# Designing a minibinder for a glutamine amidotransferase domain-containing protein

The target is a glutamine amidotransferase domain-containing protein from Candidatus Rokubacteria bacterium.

Target sequence: MEVARVGIVGDFDAGYEIHHTSDRALAQLGLRPQWVASSEVSAQRPEERLAGYAGLLIAPASRPYRSIAGVHAAIRFARERGVPLVGT

Starting binder: NLKKKKFYFNIVITIPGKNGKNKTVSFTIPFKKADTKEAIEEVDELFDELIDDLSSEKNKEIVRIFKQLIKQYIKLL

Backbone model:
Amino acid sequence: MEVARVGIVGDFDAGYEIHHTSDRALAQLGLRPQWVASSEVSAQRPEERLAGYAGLLIAPASRPYRSIAGVHAAIRFARERGVPLVGT
Amino acid sequence: NLKKKKFYFNIVITIPGKNGKNKTVSFTIPFKKADTKEAIEEVDELFDELIDDLSSEKNKEIVRIFKQLIKQYIKLL
């Protein structure tokens, strides 16, 4: 049985309580948080980092994302590949 | 520098649509700490409606995960 993978696109900030809440919520559901820094998402080839996730979460930012282009690319990837994505 | 805050919780979801095109659905939930129970009930209603409209069990499971995550965010605020 394959366990669903959920990627968290955002720049983890240990001082930001909402990022810890994301980890706890996924852990309560039996999932391991898989953070993908915004700078790790290639605007040209987002599939290199995002392929294989069954769902994507855009983490709320405590400060500007390292790469807003990476966030936009993640959103486009989800739309084009039919991957559920949520942001807040 | 104390900002006045209006407590709104914005949720944007992109999911597969019925015609093979993805659709984006947005929710804005105004709430205060005292209204947390009502906000959670609204999230339940909105997400359950989205889930019922999906045909893929895999996608339903992912959106259920999103629902629980959003409810936890609301409880934090």

All structures and binding effects here are predictions, and experiments might show something different.

## Mutant 1

On the binder's second helix, Ile62 touches target Ala54 and Pro84, and Gln72 touches target Ala25. What follows from mutating isoleucine 62 to phenylalanine and glutamine 72 to methionine?

Predicted affinity falls sharply, and the starting design remains the running best. The complex cannot be modelled reliably, so contacts offer no explanation.

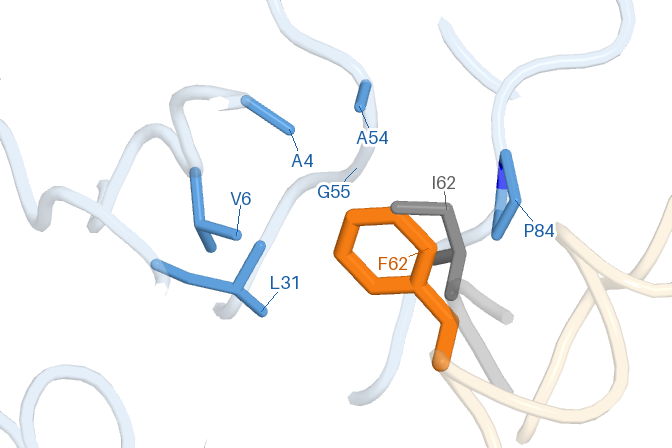
Isoleucine 62 to phenylalanine near target Leu31, Ala54 and Pro84, with the old side chain gray, the new one orange and target residues blue. These views use one predicted model apiece and draw its polar contacts as dashes; the text goes by what most predictions agree on, which may be fewer bonds.

## Mutant 2

Binder Asn22, on the second strand, lies against target Arg79 and hydrogen-bonds to its backbone. Binder Tyr73, on the second helix, touches target Ile18, Thr21, Ser22 and Thr88, hydrogen-bonding to the serine. What happens on changing asparagine 22 to isoleucine and tyrosine 73 to phenylalanine?

Predicted binding is essentially unchanged, and neither mutation is kept. Both hydrogen bonds and the Thr88 contact disappear. The remaining nonpolar packing may compensate.

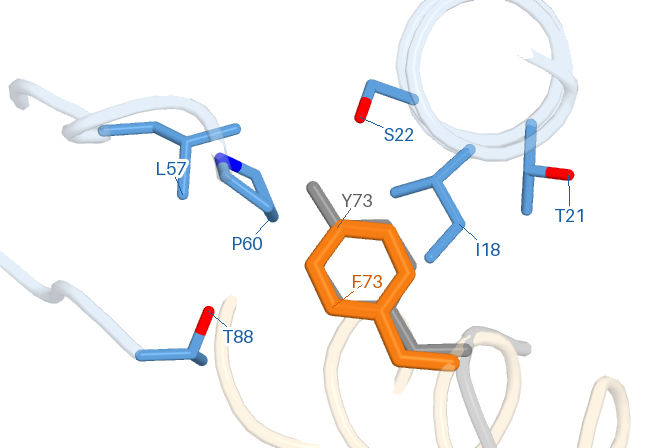
Tyrosine 73 to phenylalanine beside target Ile18, Thr21, Ser22 and Thr88.

## Mutant 3

Binder Asn59 touches target Pro84, while Phe66, on the same helix, spans target Gly55, Leu56, Pro84, Leu85 and Val86. How does the binder fare with asparagine 59 to valine and phenylalanine 66 to valine?

The predicted loss is large, and no dependable placement emerges. Valine probably cannot cover the ring's broad patch, though either mutation could be responsible.

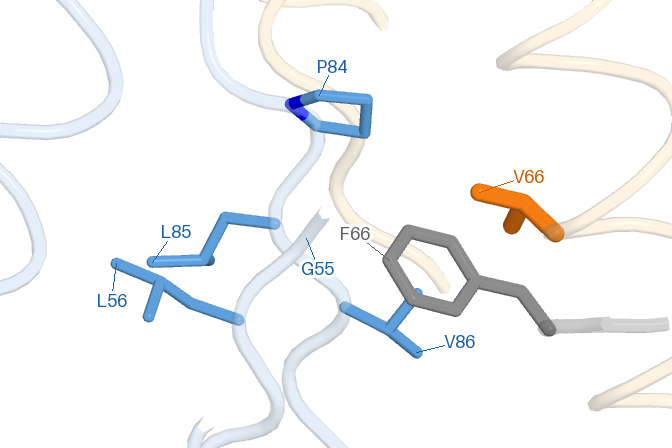
Phenylalanine 66 to valine near target Gly55, Leu56, Pro84, Leu85 and Val86.

## Mutant 4

Binder Asn22 and Tyr73 still hydrogen-bond to target Arg79 and Ser22, respectively. What about asparagine 22 to leucine with tyrosine 73 to phenylalanine?

Predicted binding is weaker. Both bonds go, and Phe73 touches only target Ile18 and Thr21, although binder Ile15 reaches target Pro84. Only position 22 differs from mutant 2, so isoleucine may fit better there, perhaps because branching next to the backbone suits a strand.

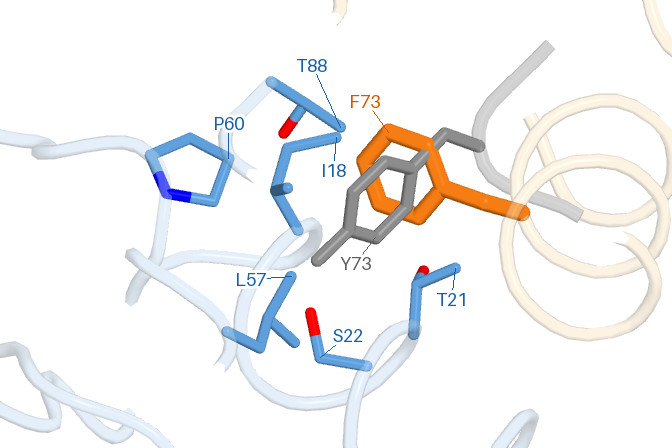
Tyrosine 73 to phenylalanine with target Ile18, Thr21, Ser22 and Thr88.

## Mutant 5

Val12, on the binder's first strand, makes a backbone hydrogen bond with target Gly87. What does valine 12 to leucine do?

Predicted affinity rises, making this the running best. The bond persists, and the second helix's contacts shift: binder Ile62, Ile70 and Tyr73 gain target Leu31, Val86 and Pro60, respectively, while binder Gln72 loses target Ala25 and Tyr73 loses target Thr21. The longer side chain may help indirectly, by adjusting how the helix sits.

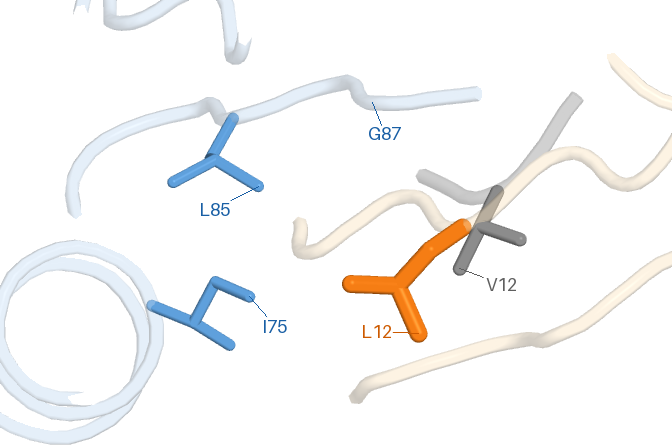
Valine 12 to leucine near target Ile75, Leu85 and Gly87.

## Mutant 6

Binder Leu12 bonds to target Gly87, and Ile65, on the second helix, touches target Leu29 and Leu31. What results from leucine 12 to alanine and isoleucine 65 to leucine?

This is a poorer predicted binder. The backbone bond survives, but Leu65 loses Leu29, and most of mutant 5's contact changes reverse. That reversal suggests bulk at position 12 matters, though either mutation may contribute.

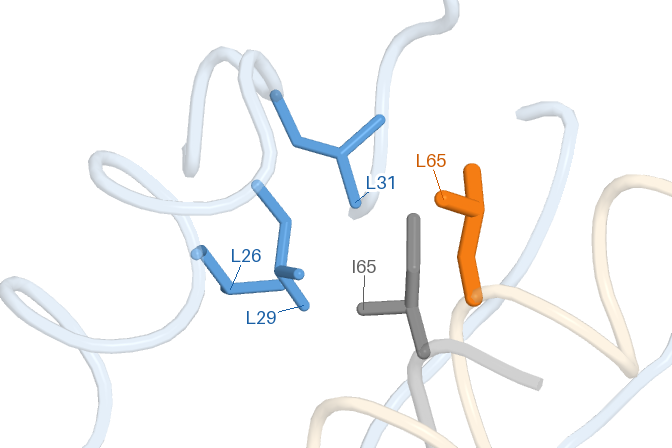
Isoleucine 65 to leucine beside target Leu26, Leu29 and Leu31.

## Mutant 7

Binder Leu76 touches target Thr21, while loop residues Asn19 and Leu77 make no lasting target contact. What is the effect of asparagine 19 to aspartate, leucine 76 to isoleucine and leucine 77 to phenylalanine?

Predicted affinity holds about level, so mutant 5 stays. Ile76 retains Thr21, Asp19 remains off the interface, and Phe77 reaches target Ile18. One extra peripheral contact seems insufficient here.

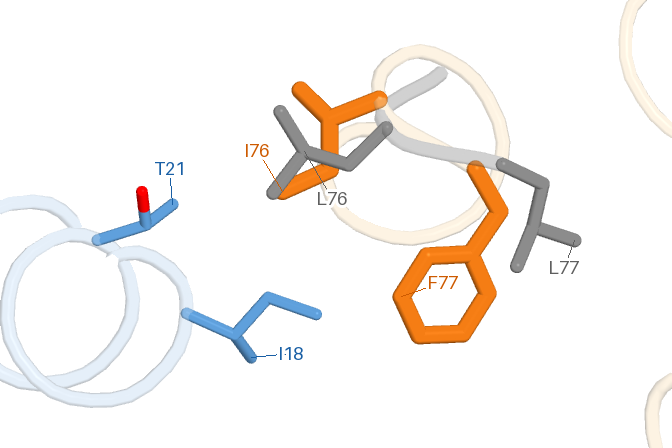
Leucine 76 to isoleucine and leucine 77 to phenylalanine near target Ile18 and Thr21.

## Mutant 8

Binder Pro16 meets target Gly82 and Pro84; binder Phe66 covers target Gly55, Pro84, Leu85 and Val86; binder Gln72 grazes target Thr21 and Ala25. Where do proline 16 to threonine, phenylalanine 66 to isoleucine and glutamine 72 to lysine lead?

Predicted binding is greatly reduced, and the binder's position becomes uncertain. As in mutant 3, removal of the ring is a suspect, but its effect is not isolated.

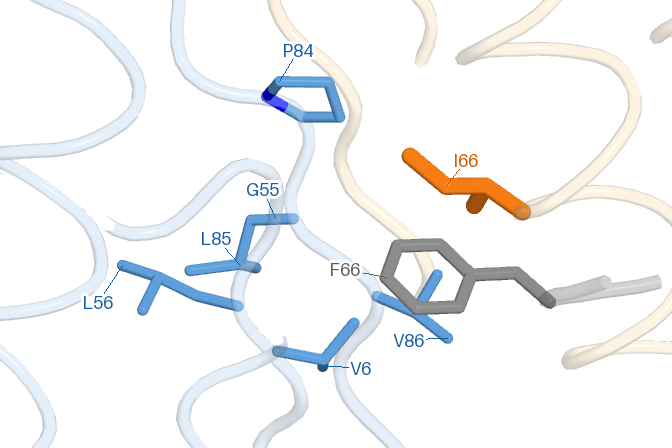
Phenylalanine 66 to isoleucine near target Gly55, Pro84, Leu85 and Val86.

## Mutant 9

On the binder's first strand, Phe9 touches target Thr88 and Leu12 bonds to target Gly87. How do phenylalanine 9 to arginine and leucine 12 to glutamine play out?

The result is a predicted loss. Gln12 keeps the backbone bond, but Arg9 leaves Thr88, and binder Ile62 loses target Leu31 despite new contacts elsewhere on its helix. Polar side chains may pack poorly along this strand.

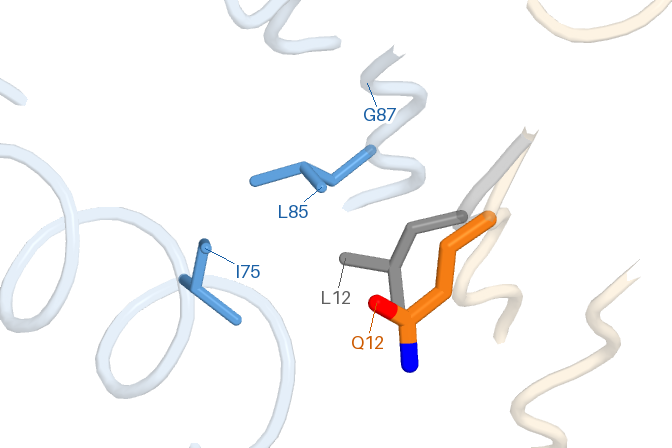
Leucine 12 to glutamine near target Ile75, Leu85 and Gly87.

## Mutant 10

Binder Asn22 bonds to target Arg79, which binder Thr24 only brushes, and binder Phe66 covers the patch around target Leu85. What comes of asparagine 22 to serine, threonine 24 to valine and phenylalanine 66 to leucine?

Predicted binding is much weaker. Ser22 preserves the bond and Val24 rests against Arg79, but Leu66 loses target Gly55 and Leu85, keeping Pro84 and Val86. Every replacement of Phe66 so far accompanies a large predicted loss, suggesting that its broad ring matters.

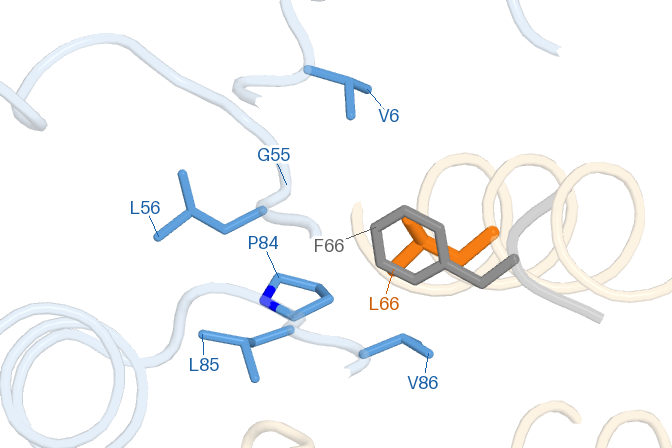
Phenylalanine 66 to leucine beside target Gly55, Pro84, Leu85 and Val86.

## Mutant 11

Thr14, on the binder's first strand, touches target Ala78 and Arg79 and shares a backbone hydrogen bond with target Leu85. How does threonine 14 to isoleucine compare?

Predicted binding is about the same, and mutant 5 remains the running best. Ile14 keeps these interactions and adds packing with target Ile75 and Leu85. Binder Asn22 stops packing against Arg79, which may offset the extra contact.

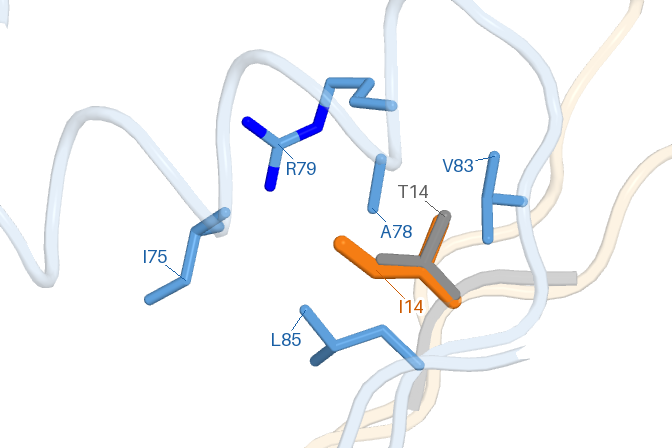
Threonine 14 to isoleucine among target Ile75, Ala78, Arg79 and Leu85.

## Mutant 12

Binder Phe9, Leu12 and Asn59 meet target Thr88, Gly87 and Pro84, respectively. What happens with phenylalanine 9 to tryptophan, leucine 12 to lysine and asparagine 59 to tyrosine?

Predicted affinity falls. Trp9 adds target Pro60 and Tyr59 hydrogen-bonds to the backbone of target Gly82, but binder Thr14, Ile62 and Ile70 lose target Arg79, Leu31 and Val86, respectively. Lysine's charge may disturb packing that leucine supports, although the blame could be shared.

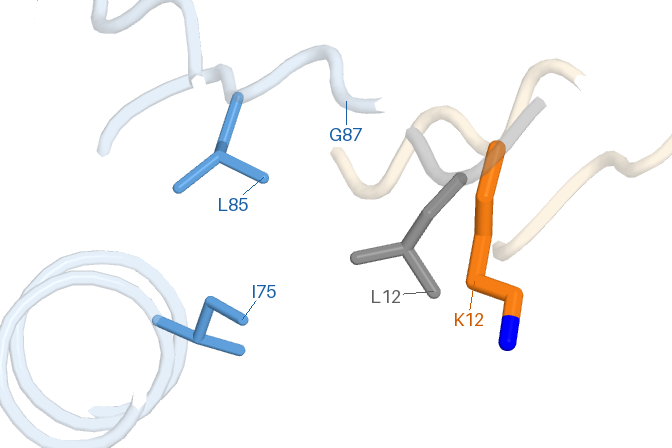
Leucine 12 to lysine near target Ile75, Leu85 and Gly87.

## Mutant 13

Binder Thr14 and Asn22 both touch target Arg79, while the terminal Leu77 has no regular partner. What do threonine 14 to isoleucine, asparagine 22 to threonine and leucine 77 to phenylalanine do together?

Predicted binding is improved, and all three join Leu12 in the running best. Ile14 adds packing with target Ile75 and Leu85, Phe77 reaches target Ile18, and Thr22 both touches and hydrogen-bonds to Arg79. Since Ile14 alone makes little difference, the gain may need its partners. Threonine plausibly helps by combining a strand-friendly branch with a hydroxyl.

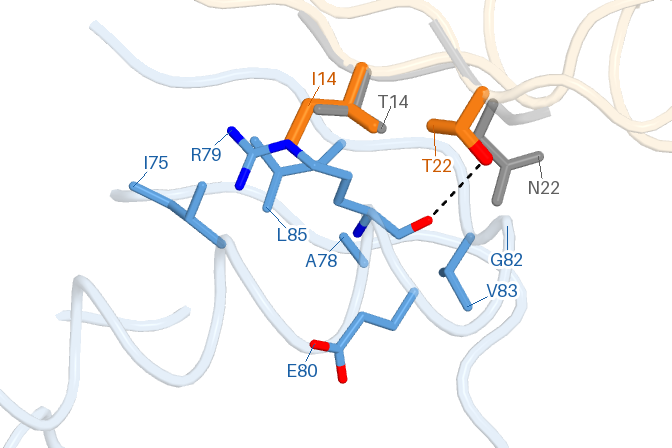
Threonine 14 to isoleucine and asparagine 22 to threonine around target Ile75, Ala78, Arg79 and Leu85.

## Mutant 14

On the binder's second helix, Ile65 touches target Leu29 and Leu31, and Ile70 touches target Val86. What follows from isoleucine 65 to alanine and isoleucine 70 to methionine?

There is a predicted gain, and this mutant becomes the running best. Ala65 retains only Leu29, Met70 extends from Val86 to target Thr88, and binder Leu76 gains target Ile18, while a few other contacts lapse. Both new residues favor helices more than isoleucine does, and flexible methionine may fit better, but their contributions cannot be separated.

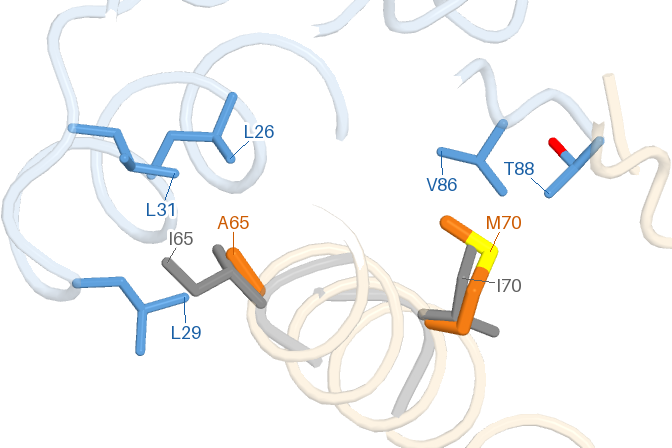
Isoleucine 65 to alanine and isoleucine 70 to methionine near target Leu29, Leu31, Val86 and Thr88.

## Mutant 15

Binder Leu2 lies off the interface, binder Asn10 skims target Gly87 and Thr88, and binder Val63 grazes target Pro84. How do leucine 2 to lysine, asparagine 10 to proline and valine 63 to alanine fare?

Predicted binding is reduced. Ala63 loses its faint contact, while Lys2 and Pro10 behave like their predecessors. Such small changes do not explain the result.

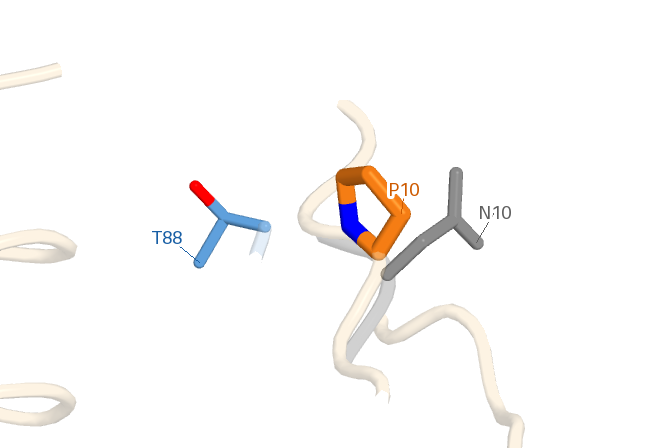
Asparagine 10 to proline near target Thr88.

## Mutant 16

Binder Asn10 lightly touches target Gly87 and Thr88, and binder Gln68 lies against target Leu29. What about asparagine 10 to proline with glutamine 68 to glutamate?

Predicted affinity hardly moves, and mutant 14 stays. Both positions keep their contacts. Proline appears tolerated, which hints that mutant 15's loss involves position 2 or 63.

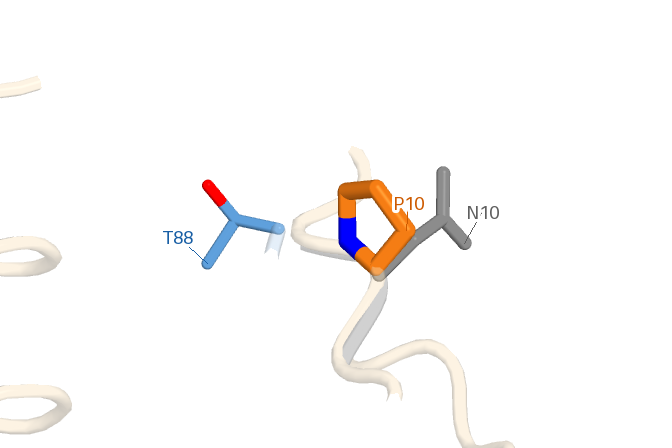
Asparagine 10 to proline beside target Thr88.

## Mutant 17

Binder Thr24 brushes target Arg79, and binder Ala65 touches target Leu29. What is the effect of threonine 24 to serine and alanine 65 to phenylalanine?

The mutant is a poorer predicted binder. Ser24 still brushes Arg79, and Phe65 spreads across target Ala25, Leu26, Leu29 and Leu31, but binder Gln68 loses Leu29. The ring may crowd the helix, so more contact need not mean a better fit.

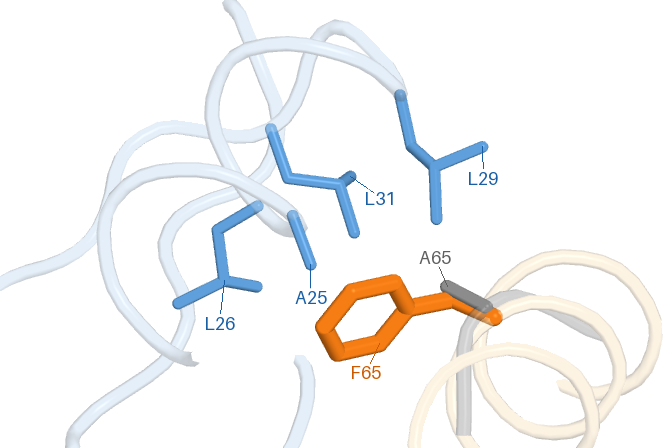
Alanine 65 to phenylalanine among target Ala25, Leu26, Leu29 and Leu31.

## Mutant 18

Binder Asn10 skims target Gly87 and Thr88; binder Ile14 touches target Ala78, Arg79 and Leu85; binder Leu69 meets target Leu57. What results from asparagine 10 to serine, isoleucine 14 to phenylalanine and leucine 69 to phenylalanine?

Predicted affinity drops steeply. Ser10 changes little, Phe14 adds target Ile75, and Phe69 adds target Thr21, Ser22 and Pro60. However, binder Tyr73 loses its hydrogen bond to Ser22, and binder Phe66 trades target Gly55 for Leu56. One or both new rings probably overfill the interface.

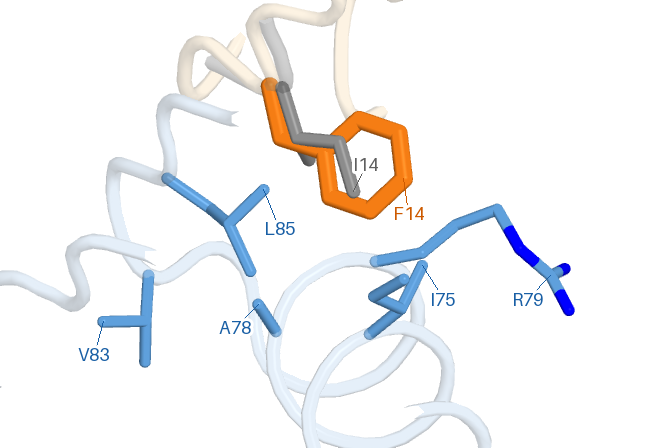
Isoleucine 14 to phenylalanine among target Ile75, Ala78, Arg79 and Leu85.

## Mutant 19

Binder Asn10 grazes target Gly87 and Thr88, while Glu41, on the binder's first helix, has no lasting target contact. How do asparagine 10 to proline and glutamate 41 to alanine compare with the running best?

Predicted binding is effectively unchanged, and neither is kept. Contacts stay as they are, consistent with both side chains contributing little.

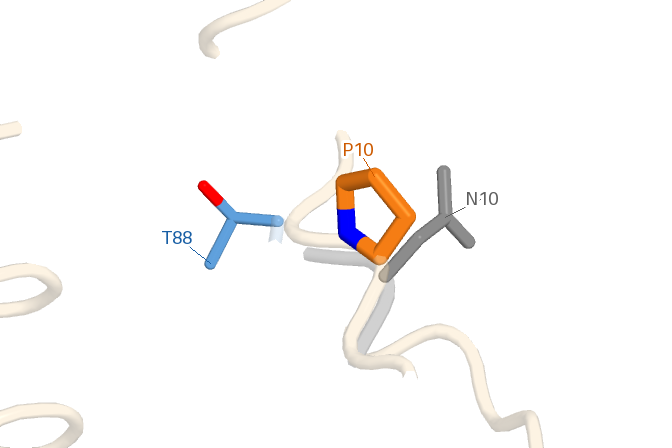
Asparagine 10 to proline next to target Thr88.

## What the predictions favor

Mutant 14 is the best overall, with a confidently modelled interface and much stronger predicted binding than the start. It carries Leu12, Ile14, Thr22, Ala65, Met70 and Phe77.

Final binder: NLKKKKFYFNILIIIPGKNGKTKTVSFTIPFKKADTKEAIEEVDELFDELIDDLSSEKNKEIVRAFKQLMKQYIKLF

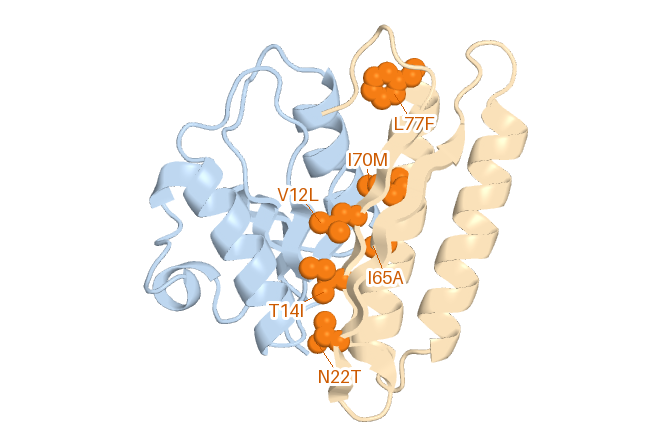
The final complex, with the target pale blue, the binder pale orange and side chains that differ from the start as orange spheres.

The predictions favor a binder strand that pairs with target Leu85 and Gly87 through backbone hydrogen bonds. It carries leucine at 12, which reaches target Ile75 in the final model, and isoleucine at 14. Nearby, binder Thr22 supplies both packing and a hydrogen bond to target Arg79.

On the binder's second helix, they favor phenylalanine at 66 over target Pro84 to Val86, aliphatic side chains at 62 and 69, alanine at 65 and methionine at 70. Binder Tyr73, Leu76 and Phe77 cover the area around target Ile18, though the tyrosine's hydroxyl can be dispensable.

The mutations to avoid appear to be shrinking binder Phe66, placing tiny or polar residues at 12, and adding rings at 14, 62, 65 or 69. Each is tested only alongside other mutations, so these cautions remain inferences.